# Side-chain replacements in a minibinder against NEDD1

The binder covered a long, mostly helical surface of NEDD1 from Clupeocephala, where a stripe of hydrophobic side chains ran between polar and charged ones. The 92-residue minibinder laid two helices and their connecting loop along this stripe.

Target sequence: MEVVGQGAAATLSSLQIHFIQNMIHETLEDFRDVCHRDIVNLQVEMVRQFYIQLNEIHGLVEKYSVNESLVEEVEKLREENRRLKTNY

Starting binder: DDEDEEDEEELAEIFEELGEGLKEAERAAVKIATAIIIKALKNGFDPDDPDQKAALKKKLKSVFRDARQEVIDEYRGKLIDFFKRKKEKLEN

Here is the predicted structure of the unmutated complex.
Amino acid sequence: MEVVGQGAAATLSSLQIHFIQNMIHETLEDFRDVCHRDIVNLQVEMVRQFYIQLNEIHGLVEKYSVNESLVEEVEKLREENRRLKTNY
Amino acid sequence: DDEDEEDEEELAEIFEELGEGLKEAERAAVKIATAIIIKALKNGFDPDDPDQKAALKKKLKSVFRDARQEVIDEYRGKLIDFFKRKKEKLEN
């Protein structure tokens, strides 16, 4: 926290300083909660986009599937995608 | 696959920079909020008046909200651009 001007600092009482600190503290708690929520929402959007792209790849593999090794690799990717959702 | 590792690193960097940007926005908003409170106290703000206190809280919340929203919008745009580039690579 930064106080403007030396003359202004000389006129502040200890009660006024406590009031400033308490007002800032209350506002910071709300700010940090909302920031966390926004970060989580962006992470969820990222996971959704990753899942959409993985399903597009899976559909292409099924369309052109000519051997069992491709089917096995798709199942590995599906399992990893499920674990990524769990971590968020 | 090397491309998957580069994509994961780029995404991690975006979220790391978002966190740093939000910390910078917090510090800037604290300075502005402190100046607002000091000005209110000098202009005869009554901390025991609930209407004045609520009005001050609303003004402080708007300072923090605006600082936060600017950073969030910037990094949402970076995420949108990231996935747009990946979709274009798949189509090519």

All structures and outcomes here were computed, not measured, with each design judged at its modelled interface. Each variant was built from the incumbent, the best design up to that point, and compared with it.

## L18I and R68G

Combining L18I in the first helix with R68G in the second left predicted affinity about the same. At binder position 18, either side chain only grazed target I39 and L42. Binder R68 had rested against target F31, V34 and C35 and formed a salt bridge with D38, but it also lay near the target's like-charged R37. Glycine merely brushed F31, so relief from repulsion may have offset the lost contacts. The starting design remained the incumbent.

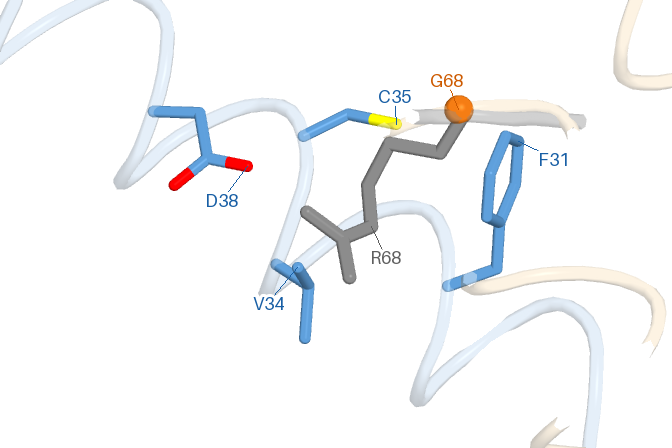
R68G beside target F31, V34, C35 and D38, with the old side chain in gray, the new in orange and target residues in blue. These views use one predicted model apiece and draw its polar contacts as dashes; the text counts only contacts that most of the models share.

## K42M

K42M made no appreciable difference to predicted binding and was not kept. The lysine, in the binder's first helix, had touched target A8, whereas methionine found no lasting partner. That contact apparently contributed little.

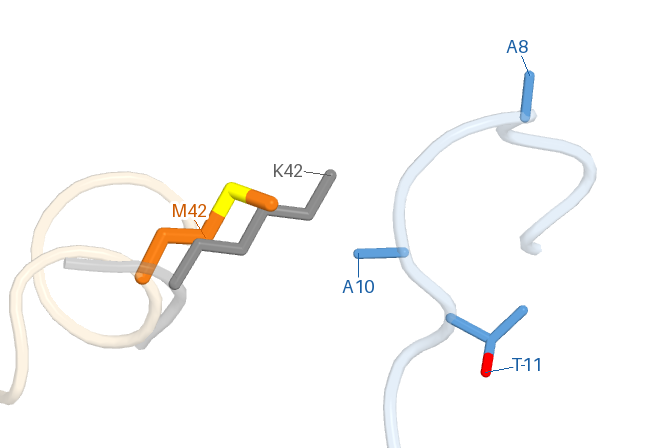
K42M near target A8, A10 and T11.

## K86R

With K86R, predicted affinity was much higher. Near the end of the second helix, lysine had scarcely reached target Q53. Arginine hydrogen-bonded to Q53 and lay against both it and target F50. Its flat guanidinium group can donate hydrogen bonds while covering an aromatic neighbour, which probably suited this mixed patch. The variant became the incumbent.

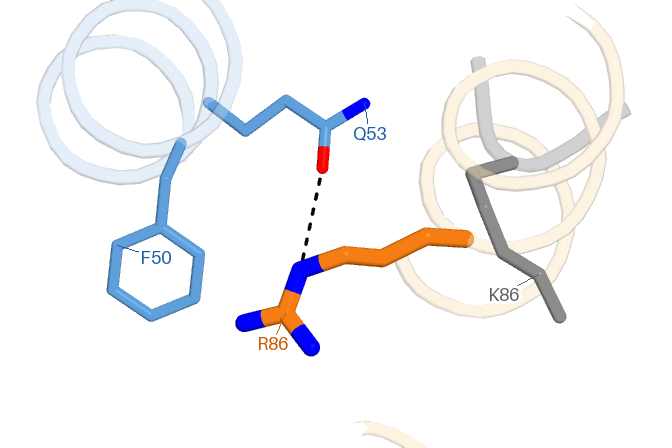
K86R with target F50 and Q53.

## R68F

R68F brought a large predicted loss and was discarded. The complex could not be modelled reliably, so no new contacts could be compared with arginine's hold on target F31, V34, C35 and D38. Because glycine had been tolerated here alongside L18I, losing the salt bridge seems an insufficient explanation. A rigid ring may have fitted poorly.

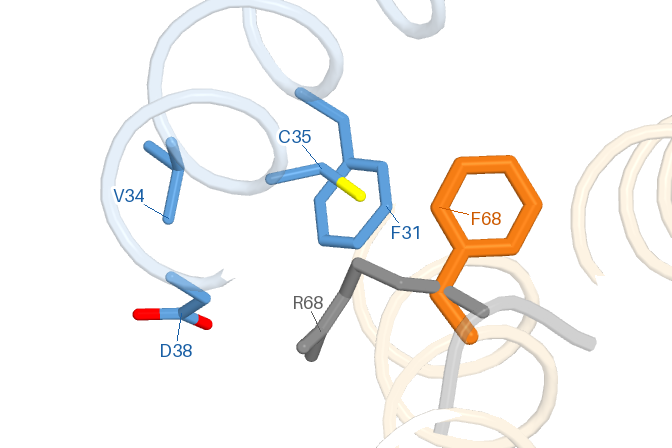
R68F with target F31, V34, C35 and D38.

## K87F

The K87F variant was predicted to bind far worse. In the second helix, lysine had only skimmed target Q53 and E56. Phenylalanine pressed against both, while binder R86 lost its contact with target F50. Placing a nonpolar ring against polar groups, and disturbing the neighbouring arginine, probably outweighed the added contact. Lysine stayed.

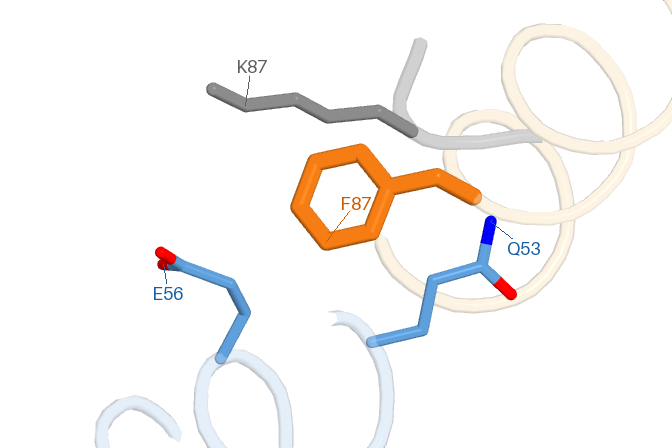
K87F beside target Q53 and E56.

## L56M

Predicted affinity held roughly steady with L56M, which was not adopted. Leucine, in the second helix, had touched target F19 and M23, while methionine reached only M23. A flexible hydrophobic side chain seemed an adequate substitute.

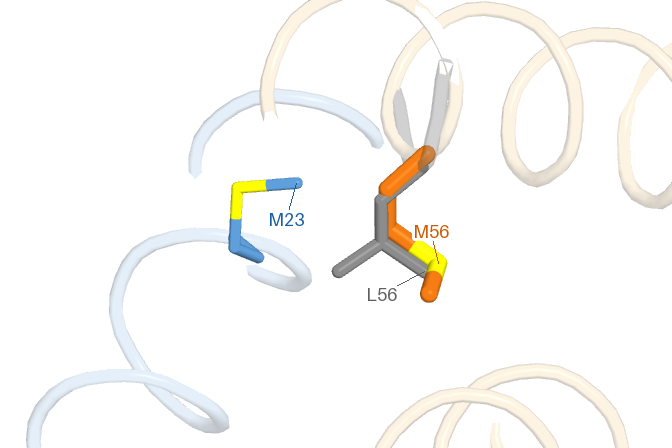
L56M near target M23, with the old binder superimposed on the new pose.

## F64Y

F64Y lowered predicted affinity. Tyrosine kept this second-helix position's contacts with target T27, L28 and F31 and added a hydrogen bond to T27. Binder I37 and K53 also gained contact with target M23, and binder K57 with T27. These additions do not explain the loss, although burying a hydroxyl can cost more in lost hydration than a hydrogen bond repays. The incumbent kept phenylalanine.

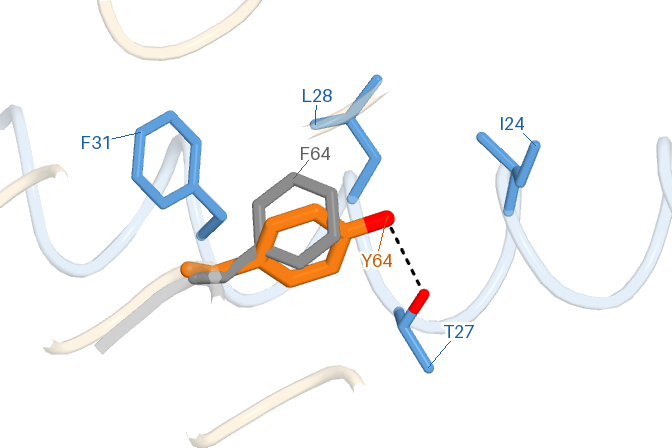
F64Y among target I24, T27, L28 and F31.

## L41E

The L41E replacement was predicted to bind worse and was dropped. Leucine, in the first helix, had nestled against target Q16, F19 and I20, but glutamate retained only F19. Binder I38 also lost target L12, and binder L56 lost F19, though binder L90 gained target Q53. A carboxylate was probably a poor match for this largely hydrophobic patch.

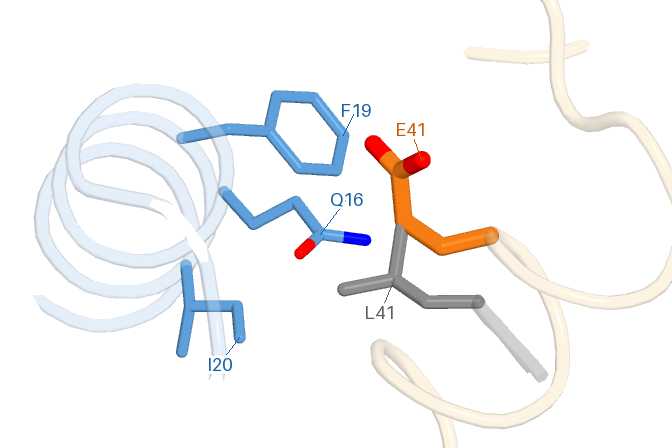
L41E with target Q16, F19 and I20.

## L11I and K89R

Together, L11I and K89R produced a predicted gain. In the first helix, leucine had touched target M46, and isoleucine reached F50 as well. At position 89 in the second helix, neither lysine nor arginine engaged the target consistently. Binder F82 also gained F50, while binder R86 lay less closely against target Q53. Fuller coverage of F50 is a plausible explanation, but neither replacement was tested alone. Both passed into the new incumbent.

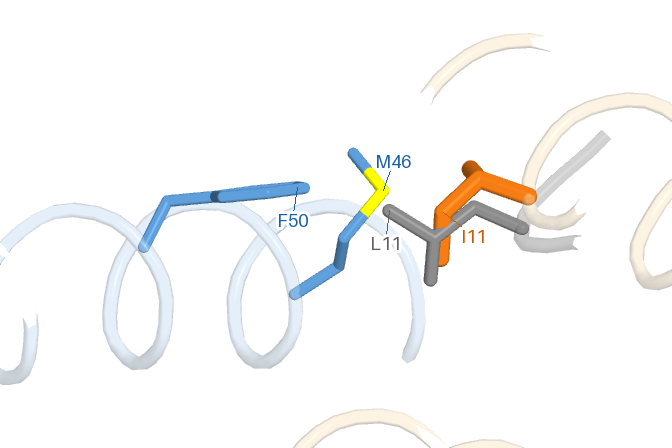
L11I beside target M46 and F50.

## K87R

K87R was essentially neutral for predicted binding. Arginine formed a salt bridge with target E56, where lysine had made only glancing contact with Q53 and E56. Such pairs compete with water and often yield little net benefit. Unlike phenylalanine, arginine was tolerated, but it was not carried forward.

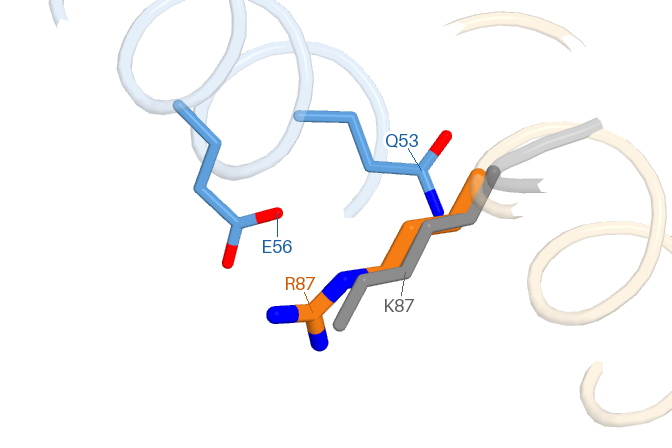
K87R with target Q53 and E56.

## F45M

F45M, in the binder's loop, scarcely changed predicted affinity and was set aside. Methionine touched target F19 as phenylalanine had, suggesting that an aromatic ring was not essential. Elsewhere, binder K53 gained target F19 and M23, while binder F83 lost target Q53.

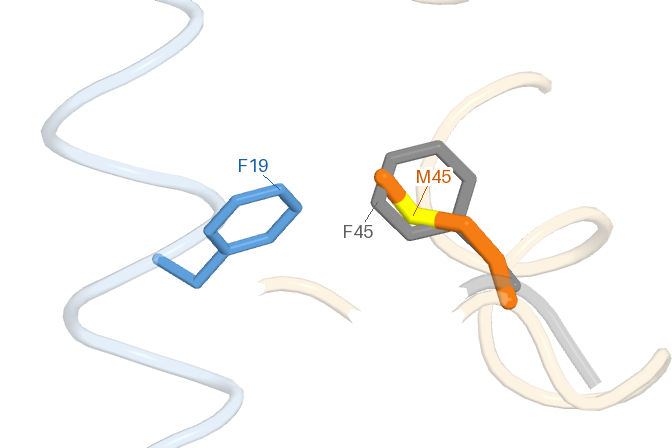
F45M next to target F19.

## I37L

The I37L variant was predicted to bind about as well as the incumbent, which stayed in place. In the first helix, leucine kept isoleucine's contacts with target I20 and I24 but exchanged F19 for M23. Binder P47 lost target F19, and binder F83 lost target Q53. Either branching pattern appeared to serve this hydrophobic patch.

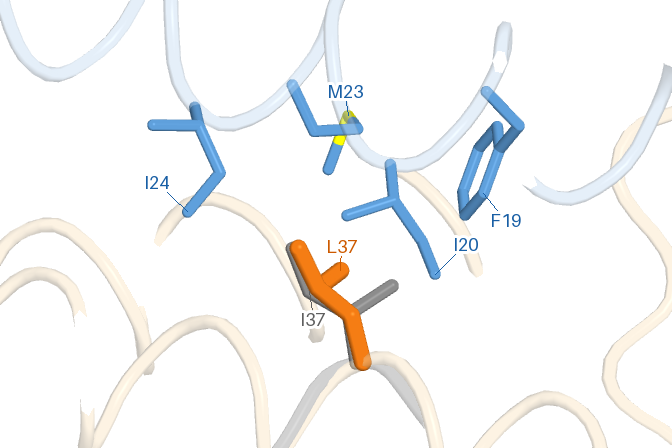
I37L among target F19, I20, M23 and I24.

## L79W

Predicted affinity fell sharply with L79W. In the second helix, leucine had touched target L42, and tryptophan extended across L42, E45, M46 and Q49. However, binder I72 and R76 both lost L42, and binder L41 lost the distant target F19. The bulky ring may have wedged the partners apart, spoiling the fit along the helix. Leucine was retained.

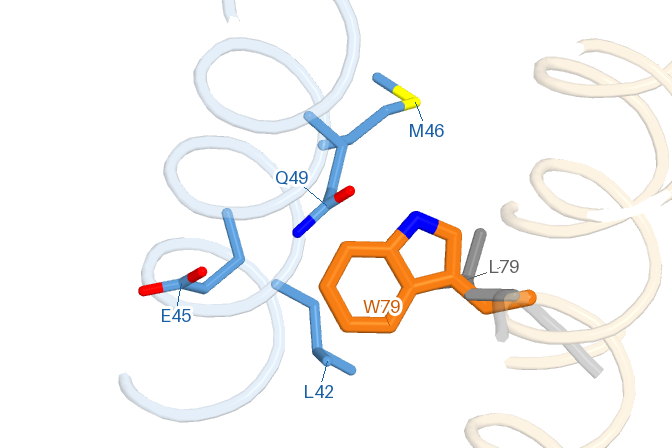
L79W against target L42, E45, M46 and Q49.

## K57A

K57A left predicted binding largely unchanged and was not taken forward. Lysine, in the second helix, had rested on target M23 and formed a salt bridge with target E26. Alanine made only faint contact with M23, so the ion pair was apparently dispensable.

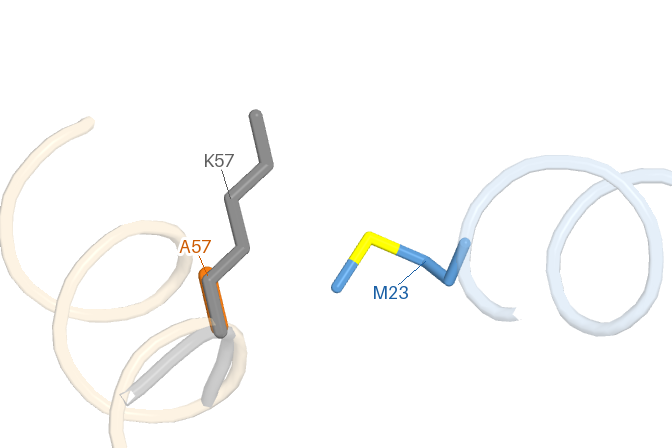
K57A near target M23, with the old binder superimposed on the new pose.

## R68G and I72F

Pairing R68G with I72F gave neither a clear predicted gain nor a loss. Glycine again gave up arginine's salt bridge and nearly all its contact. One helical turn away, phenylalanine met target C35, D38 and I39, where isoleucine had met D38 and L42. The ring may have covered some of the vacated surface. Binder F15 gained target I39 and binder K61 formed a salt bridge with target D30, while binder L18 lost I39 and binder L41 lost target F19. Neither replacement was kept.

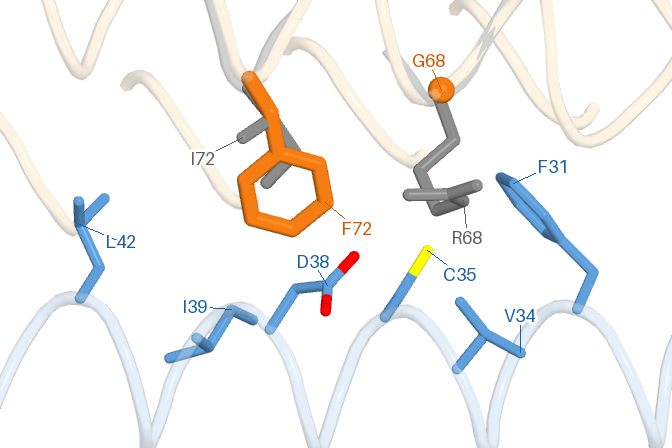
I72F and R68G with target F31, V34, C35, D38, I39 and L42.

## K61R

With K61R, predicted affinity was about level, and the incumbent stood. Lysine had just brushed target T27 from the second helix, and arginine made no persistent contact. Binder F83 lost target Q53. Unlike at position 86, arginine apparently found no useful partner.

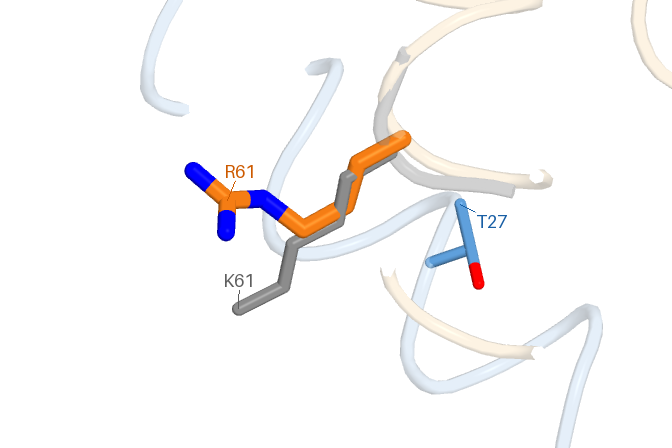
K61R near target T27.

## V30I and E70A

V30I with E70A had little effect on predicted binding, and neither was retained. In the first helix, isoleucine touched target I24 and L28 just as valine had, so its extra carbon found no new partner. Position 70, in the second helix, had no stable target contact as either glutamate or alanine.

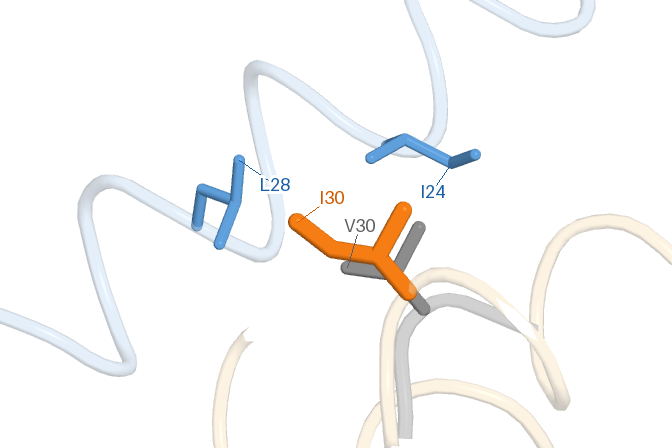
V30I beside target I24 and L28.

## The final design

The best design carried L11I, K86R and K89R. It was predicted to bind far better than the starting design, and its interface was modelled with confidence.

Final binder: DDEDEEDEEEIAEIFEELGEGLKEAERAAVKIATAIIIKALKNGFDPDDPDQKAALKKKLKSVFRDARQEVIDEYRGKLIDFFKRRKERLEN

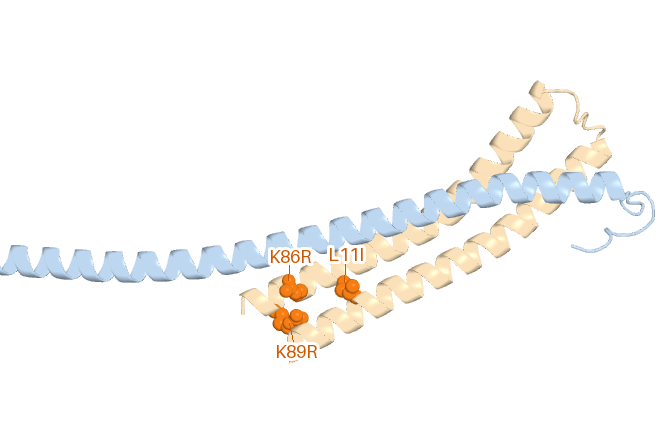
The whole final complex, with the target in pale blue, the binder in pale orange and side chains that differ from the start as orange spheres.

## What this target wants from a binder

The predictions favor continuous hydrophobic coverage of the target's stripe. Binder I37, L41, F45, P47, L56 and L60 covered the region from target F19 to I24. Binder V30 and F64 met target L28, while binder F15, L18, L22, I72 and L79 covered the stretch from target C35 to M46. Similar nonpolar side chains were tolerated at binder positions 37, 45 and 56, and in paired replacements at 18 and 30, without predicted benefit.

Both predicted gains involved target F50. The clearest preference was for arginine at binder position 86, lying against F50 and hydrogen-bonding to target Q53. In the final model, binder I11, F82 and F83 supplied further nonpolar cover for F50.

Salt bridges appeared less important, since removing one at binder position 57 or adding one at 87 changed little. The predictions favor leucine over a charge at binder position 41, phenylalanine over tyrosine at 64, leucine over tryptophan at 79, and a basic side chain at 87. They argue against phenylalanine at 68 or 87. Extra contacts alone were a poor guide, especially when a larger side chain gained them at its neighbours' expense.